# Fitting a helical minibinder to a VapC toxin

How do you cover an oily patch that has charges all around it? That is the problem posed by this site on a type II toxin-antitoxin system VapC family toxin from Nitrospira. Hydrophobic side chains gain from being buried, while neighbouring lysines, arginines and acids need either water or a suitable partner.

Target sequence: MTGLDTKVLVRYLVQDAPAKSKAATQLIEKQCSQENPGFLNHLVLCETLWILEGCYRQTKETLVKTIEHVLRVAQLRVEDPQLVWQALDDYRKSRADFADHLLSRMNGGHDCTTTVTFDRDAGKSPGFSLLQ

Starting binder, 84 residues: MKKEIKKYAKRFQNVLEFAIEYVKDLKEELKETSKSSEEYSEILEKYKQTKKFLKSLLKDYEKKFDDDFLDKKLIKEVKKFLNN

In silico complex, binder last:
């Protein structure tokens, strides 16, 4: 199983740098498989979304579709994909960032009843408590 | 405690590193594109937007972390680019 970093995933998804995007595609589509997948951890997912939004100005709708696509690619395995699906559902209903919702779901997996935050958008979401 | 702060700072660094690489690529593309073309105006708009994002990233990076956790080399590179 091969770990994929943020730049590799971004070049694969966006296909905007001919040599690097071709290399990323060859790795994922030719060398990875369901039996020997490319691994994506939660940090890589969060960094990827941050880049897609900041550099490529993708909308929230596109970011959601991108995570859904990544979760369904047979050659890719996402760290604890059930938490990612749950965080994605939370993200759809909220103005808070995907990373906030992933944090809340990860804490819930460690028997936290709430996640305390100063962030007003996150604090309005289920699973958080606002600290003022 | 320092180990966890370094992990968080590294994530910020990764996004900064991508952004500066991307904006430099856009700048080179502009040099190779005719100023009268439709492609030039599209690339120029991407370039301006990415510079704005890069400025915002740098500002937040310097505010969030003590000097011990900052990549001073990366900061110098980004500032040099933004000042040109």
């Amino acid at each position: 199983m091969t770990g994929l970093d943020t730049k590799v995933l971004v070049r694969y998804l966006v296909q905007d740098a001919p040599a690097k995007s071709k290399a990323a595609t060859q790795l994922i589509e030719k060398q990875c498989s369901q039996e020997n997948p490319g691994f994506l951890n939660h940090l890589v997912l969060c960094e990827t979304l941050w880049i897609l939004e900041g550099c490529y100005r993708q909308t929230k709708e596109t970011l959601v579709k991108t995570i859904e696509h990544v979760l369904r690619v047979a050659q890719l395995r996402v760290e604890d994909p059930q938490l990612v699906w749950q965080a994605l559902d939370d993200y759809r209903k909220s103005r808070a960032d995907f990373a906030d919702h992933l944090l809340s779901r990860m804490n819930g997996g460690h028997d936290c009843t709430t996640t305390v935050t100063f962030d007003r958008d996150a604090g309005k979401s289920p699973g958080f408590s606002l600290l003022q | 405690m320092k180990k966890e702060i370094k992990k968080y700072a590294k994530r910020f660094q990764n996004v900064l590193e991508f952004a500066i690489e991307y904006v430099k690529d856009l700048k080179e593309e502009l040099k190779e594109t005719s100023k009268s073309s439709e492609e030039y105006s599209e690339i120029l708009e991407k370039y301006k937007q990415t510079k704005k994002f890069l400025k915002s990233l740098l500002k937040d990076y310097e505010k969030k972390f003590d000097d011990d956790f900052l990549d001073k080399k990366l900061i110098k590179e980004v500032k040099k680019f933004l000042n040109n």

All structures and binding effects here are computed, not measured, and may be mistaken. Each step makes substitutions in the template, meaning the best binder so far.

## Helix 1 and the target's basic rim

Problem: What verdict would you give Ala19Thr + Asp25Glu for binding the target?

Solution: Favourable; predicted binding goes up. Ala19 only grazes target Cys55, whereas the larger threonine rests against it, and binder Phe18 now reaches it too. Asp25 hardly meets target Arg11, but glutamate, one carbon longer, forms salt bridges with target Arg11 and Lys20, despite nearing the target's acidic Asp16. Either substitution could explain the gain, and both enter the template.

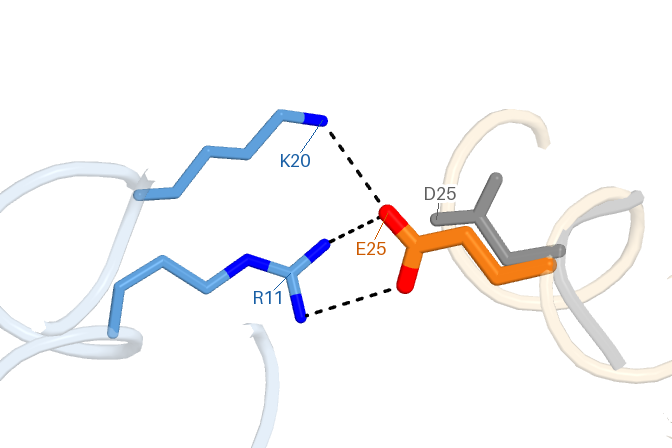
Asp25Glu beside target Arg11 and Lys20, with the old side chain gray, the new one orange and target residues blue. Throughout, dashed lines are the polar contacts of just the one model drawn; the text follows the consensus of the predictions, so the two can differ.

Problem: Does Thr19Glu + Leu57Ala improve or worsen binding to the target?

Solution: It worsens predicted binding greatly, leaving no reliable bound model. In the template, Thr19 lies against target Cys55 and Leu57 against target Trp50. Glutamate probably brings charge into a poorly hydrated spot, while alanine may be too short to reach the tryptophan.

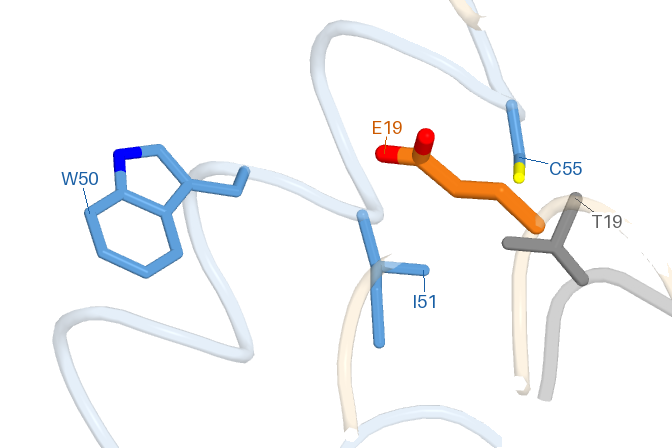
Thr19Glu with target Trp50, Ile51 and Cys55.

Problem: Does Glu21Gln + Phe53Val improve complementarity at the interface?

Solution: No, predicted binding is far worse, and the binder's placement becomes uncertain. Glutamine lacks the charge that pairs Glu21 with target Arg11 and Lys20. On helix 2, valine is unlikely to span target Trp50, Gly54 and Cys55 as the Phe53 ring does. Either loss may be responsible.

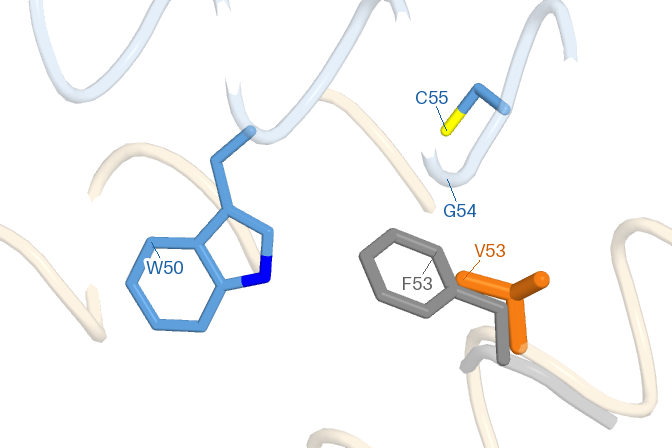
Phe53Val with target Trp50, Gly54 and Cys55.

Problem: If I introduce Arg11Asp + Phe18Ala + Glu25Asp, does binding go down?

Solution: Yes, it is predicted to drop steeply, with no trustworthy docking. Binder Arg11 lies against target Glu47, which could repel an aspartate. Phe18 nestles among target Lys7, Val10, Arg11, Ile51, Cys55 and Tyr56, so alanine would leave a gap. Asp25 restores the starting design's shorter reach, and since that design docks, it is unlikely to be the sole cause.

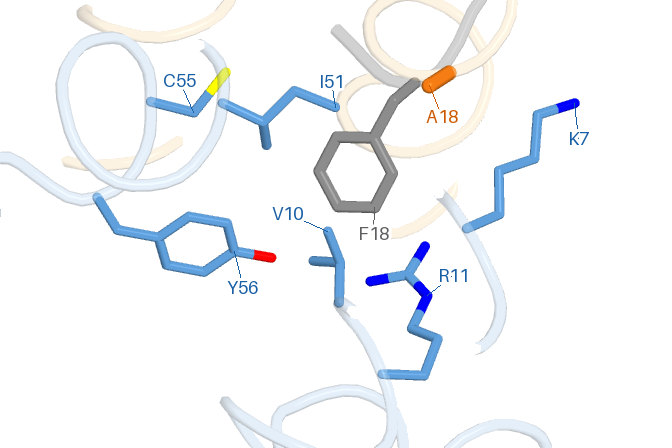
Phe18Ala among target Lys7, Val10, Arg11, Ile51, Cys55 and Tyr56.

## The patch around target Trp50

Problem: Is Asn14Arg + Phe53Glu an improvement over the template?

Solution: No, it is a large predicted setback, and no convincing complex emerges. Asn14 hydrogen-bonds to target Glu47; arginine could suit that acid in charge but is much longer. Glutamate at 53 would press a carboxylate onto the largely nonpolar surface that phenylalanine covers, plausibly the greater cost.

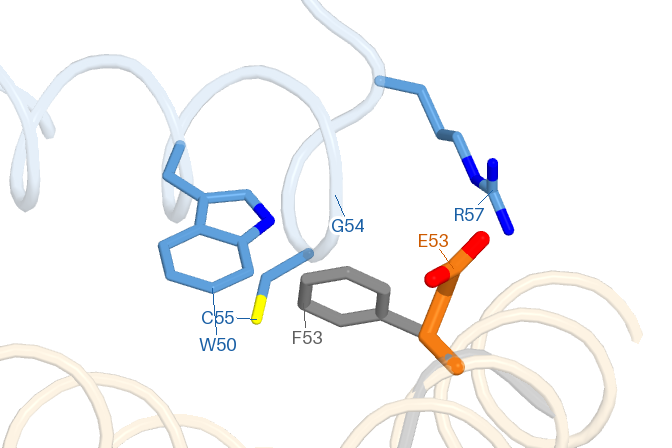
Phe53Glu, laid onto the earlier design's pose, with target Trp50, Gly54, Cys55 and Arg57.

Problem: Should I prioritize Phe53Tyr + Leu57Val when choosing which binders to make?

Solution: No, predicted binding falls sharply. Tyr53 keeps contact with target Gly54 and Cys55, but trades packing against Trp50 for a hydrogen bond to its backbone. The shorter Val57 loses steady contact with the target. Both positions thus give up packing on Trp50, which the new bond apparently cannot repay.

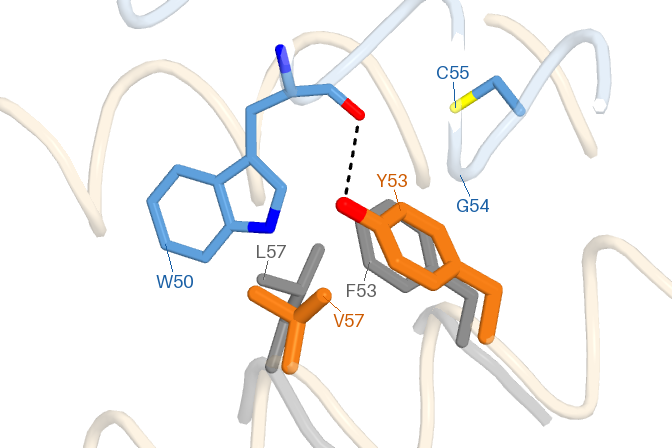
Phe53Tyr + Leu57Val with target Trp50, Gly54 and Cys55.

Problem: How would you rate Phe12His + Gln49Met for binding?

Solution: Neutral; predicted binding is about flat. Histidine sits against target Trp50 as phenylalanine does, and methionine replaces glutamine alongside target Arg57. Each preserves the general shape and the contact, suggesting some freedom in polarity here. The template stays.

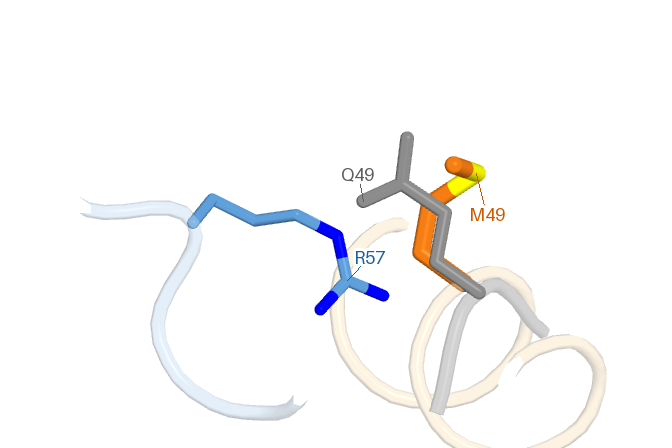
Gln49Met beside target Arg57.

Problem: Can you tell me whether Phe18Tyr + Phe53Asn helps or hurts?

Solution: It hurts predicted binding. Tyr18 keeps most of phenylalanine's neighbours and hydrogen-bonds to target Arg11 and Tyr56, but loses Cys55. Asn53 touches target Gly54 and bonds to its backbone, while letting go of Trp50 and Cys55. Again, added hydrogen bonds seem a poor exchange for nonpolar packing.

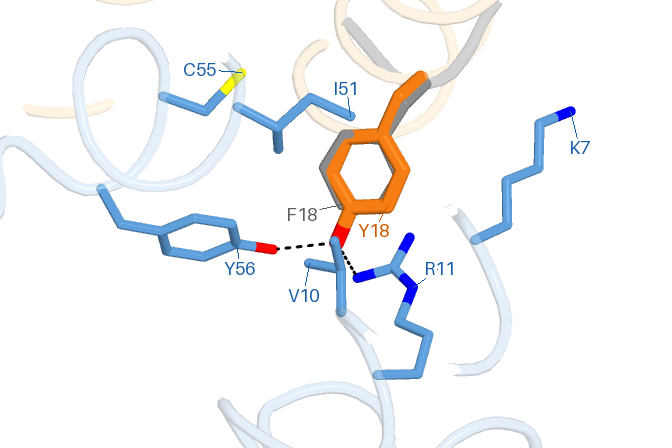
Phe18Tyr among target Lys7, Val10, Arg11, Ile51, Cys55 and Tyr56.

Problem: Does Lys10Arg + Val15Tyr make the surfaces fit better?

Solution: No, predicted binding is much worse, and the model cannot place the binder with confidence. Binder Lys10 has no steady target partner, and arginine keeps its charge. Val15 is the likelier sensitive position: it tucks against target Glu47, Trp50 and Ile51, where a tyrosine ring may not fit.

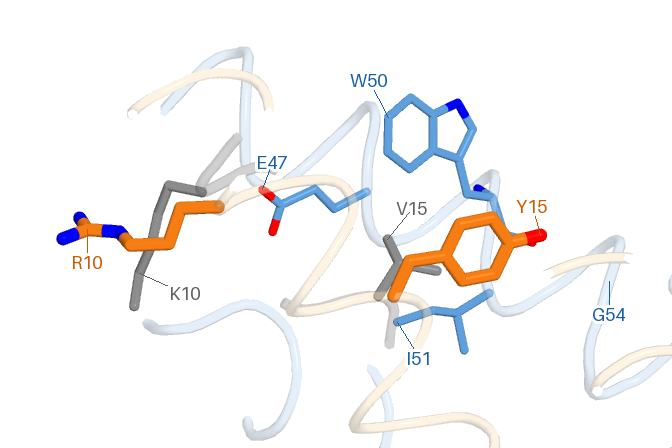
Val15Tyr + Lys10Arg with target Glu47, Trp50, Ile51 and Gly54.

## Charged neighbours along helix 1

Problem: So if I introduce Phe12Tyr + Glu21Arg, does binding go down?

Solution: Yes, predicted binding drops. Tyr12 retains the contact with target Trp50. Arg21, however, replaces salt bridges to target Arg11 and Lys20 with a positive charge facing both, and binder Glu25 loses its bridge to Lys20. The charge reversal is the probable cause.

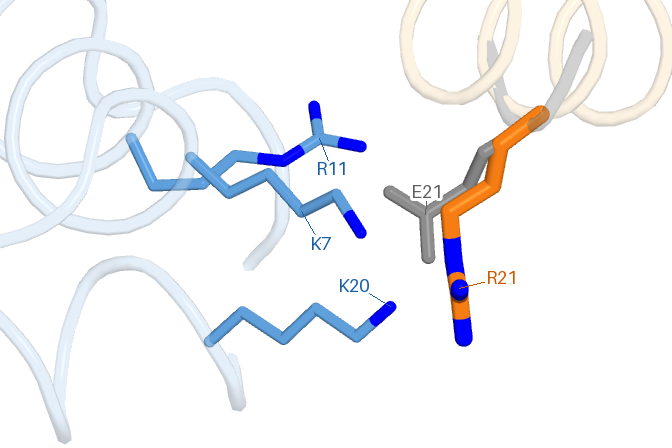
Glu21Arg near target Lys7, Arg11 and Lys20.

Problem: Does the Asn14Asp + Glu17Gly variant improve on the template?

Solution: Yes, it is a predicted improvement. Asp14 still lies against target Glu47, but loses asparagine's hydrogen bond and puts like charges together. Position 17 only brushes target Lys7, whether as glutamate or glycine. These contacts do not explain the gain. Both substitutions join the template.

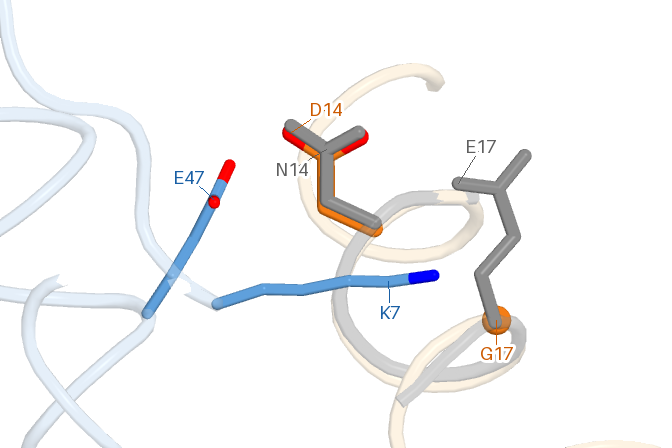
Asn14Asp + Glu17Gly with target Lys7 and Glu47.

Problem: Should Lys7Leu + Phe12Tyr + Gly17Asp be a priority to make?

Solution: Yes, predicted binding rises. Asp17 forms a salt bridge with target Lys7, which glycine scarcely touches. Binder position 7, without a steady partner as lysine, just skims target Leu43 as leucine, and Tyr12 keeps the ring against target Trp50. The salt bridge is the clearest new interaction, though it is not tested alone. All three substitutions are carried forward.

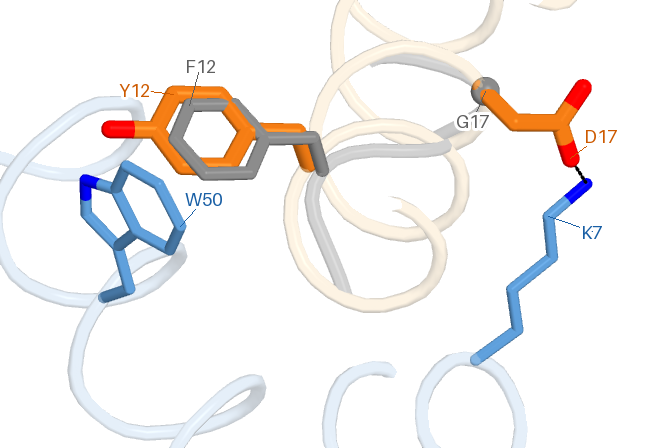
Phe12Tyr + Gly17Asp with target Lys7 and Trp50.

Problem: What is your verdict on Arg11Trp + Val15Arg + Asp17Trp?

Solution: Strongly unfavourable; predicted binding plunges, and no dependable arrangement remains. Tryptophan replaces the flexible binder Arg11 beside target Leu43 and Glu47. Arginine brings length and charge to Val15's compact seat by target Trp50 and Ile51, and Trp17 cannot keep the salt bridge to target Lys7. Crowding and lost charge pairing may both contribute.

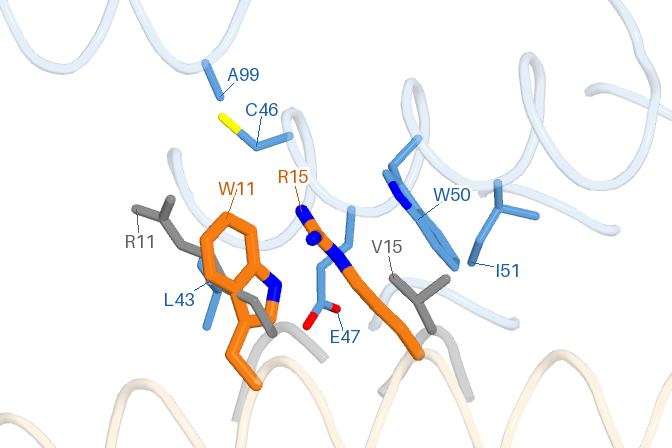
Arg11Trp + Val15Arg with target Leu43, Cys46, Glu47, Trp50, Ile51 and Ala99.

Problem: Does Val15Asn + Phe18Ile improve or worsen binding?

Solution: It worsens it in the prediction. Asn15 holds a polar amide against target Trp50 and Ile51 and loses Glu47. Ile18 keeps target Lys7, Val10, Ile51 and Tyr56 but no longer reaches Arg11 or Cys55.

The effects spread. Binder Glu21 and Glu25 lose their bridges to target Lys7 and Arg11 respectively, and binder Arg11 leaves target Leu43. A new bridge from binder Lys10 to target Asp5 does not compensate. The two hydrophobic side chains may help seat the whole helix.

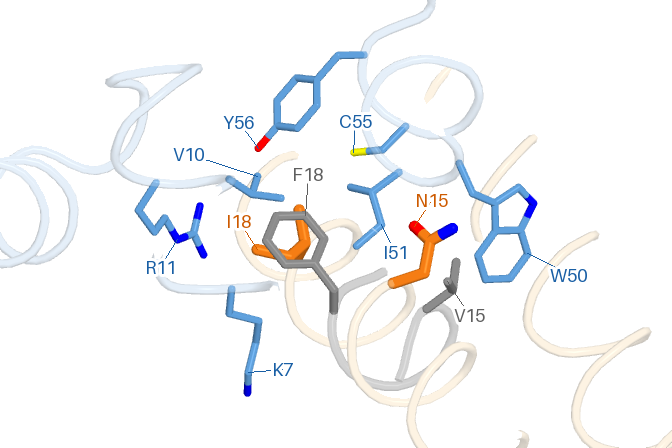
Phe18Ile + Val15Asn with target Lys7, Val10, Arg11, Trp50, Ile51, Cys55 and Tyr56.

## The flanks at target Arg57 and Leu43

Problem: Does Gln49Asn + Ile75Val improve complementarity with the target?

Solution: No, predicted binding is essentially unchanged. Gln49 makes only glancing contact with target Arg57 in this template, while asparagine lies against it and hydrogen-bonds both to it and to the Gly54 backbone. Such bonds may merely replace ones to water. Position 75, on helix 3, has no steady target contact either way. Neither substitution is kept.

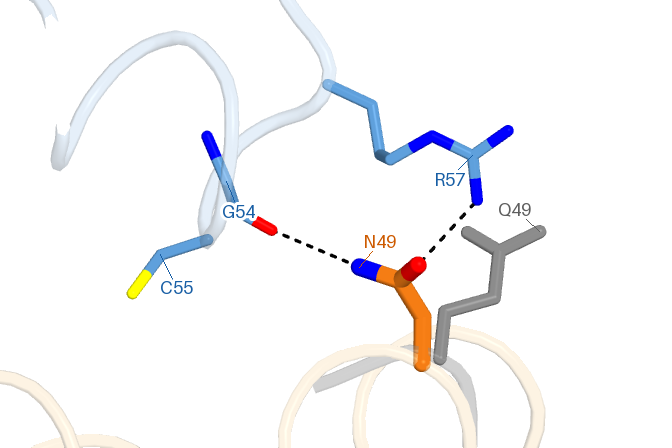
Gln49Asn with target Gly54, Cys55 and Arg57.

Problem: If I introduce Arg11Lys + Lys79Gln, does binding drop?

Solution: No, it is predicted to hold steady. Binder Lys11 keeps arginine's contacts with target Leu43 and Glu47 and adds Trp50, while binder Gln49 gains a hydrogen bond to target Arg57. Position 79 makes no lasting target contact before or after. Lysine probably serves because it too is long, flexible and positive. The template is retained.

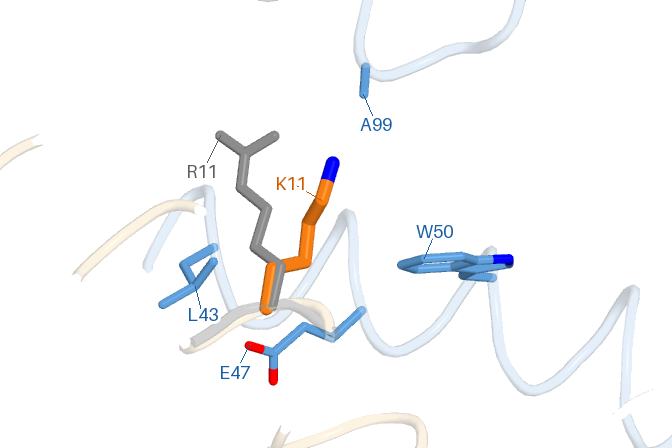
Arg11Lys with target Leu43, Glu47, Trp50 and Ala99.

## What this target wants

The best design is the template from the Lys7Leu + Phe12Tyr + Gly17Asp step. Relative to the start it carries Lys7Leu + Phe12Tyr + Asn14Asp + Glu17Asp + Ala19Thr + Asp25Glu, and it is predicted to bind far better, with a confidently modelled interface.

Final binder: MKKEIKLYAKRYQDVLDFTIEYVKELKEELKETSKSSEEYSEILEKYKQTKKFLKSLLKDYEKKFDDDFLDKKLIKEVKKFLNN

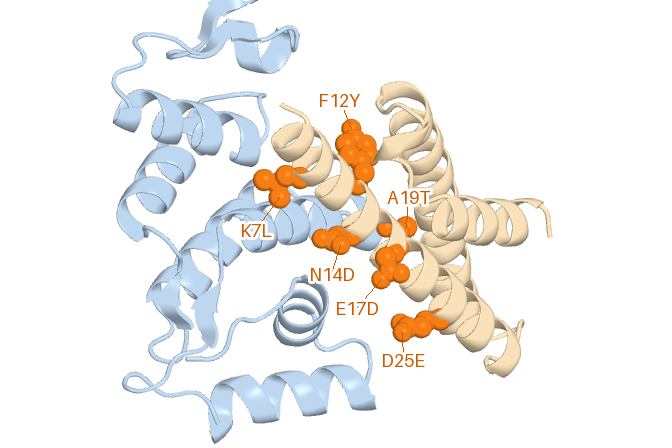
The final complex, with the target pale blue, the binder pale orange and side chains that differ from the start as orange spheres.

Substitutions always come in groups here, so these preferences are inferences. At the centre, the predictions favor a compact hydrophobic valine at binder position 15, phenylalanine at 18 and 53, and leucine at 57, together covering the patch around target Trp50, Ile51 and Cys55. Every variant that alters one of these fares worse. Binder Thr19 and the unchanged Tyr22 complete the packing at target Cys55 and Tyr56.

At the rim, they favor acids at binder positions 17, 21 and 25 facing target Lys7, Arg11 and Lys20, with glutamate's reach at 25. Binder position 11 suits arginine or lysine, 12 accepts several aromatic rings, and 49 is permissive. Asp14 is retained without a clear explanation.

The predictions argue against shrinking or charging the hydrophobic centre, crowding position 15, placing a positive charge at 21, and giving up central packing for hydrogen bonds.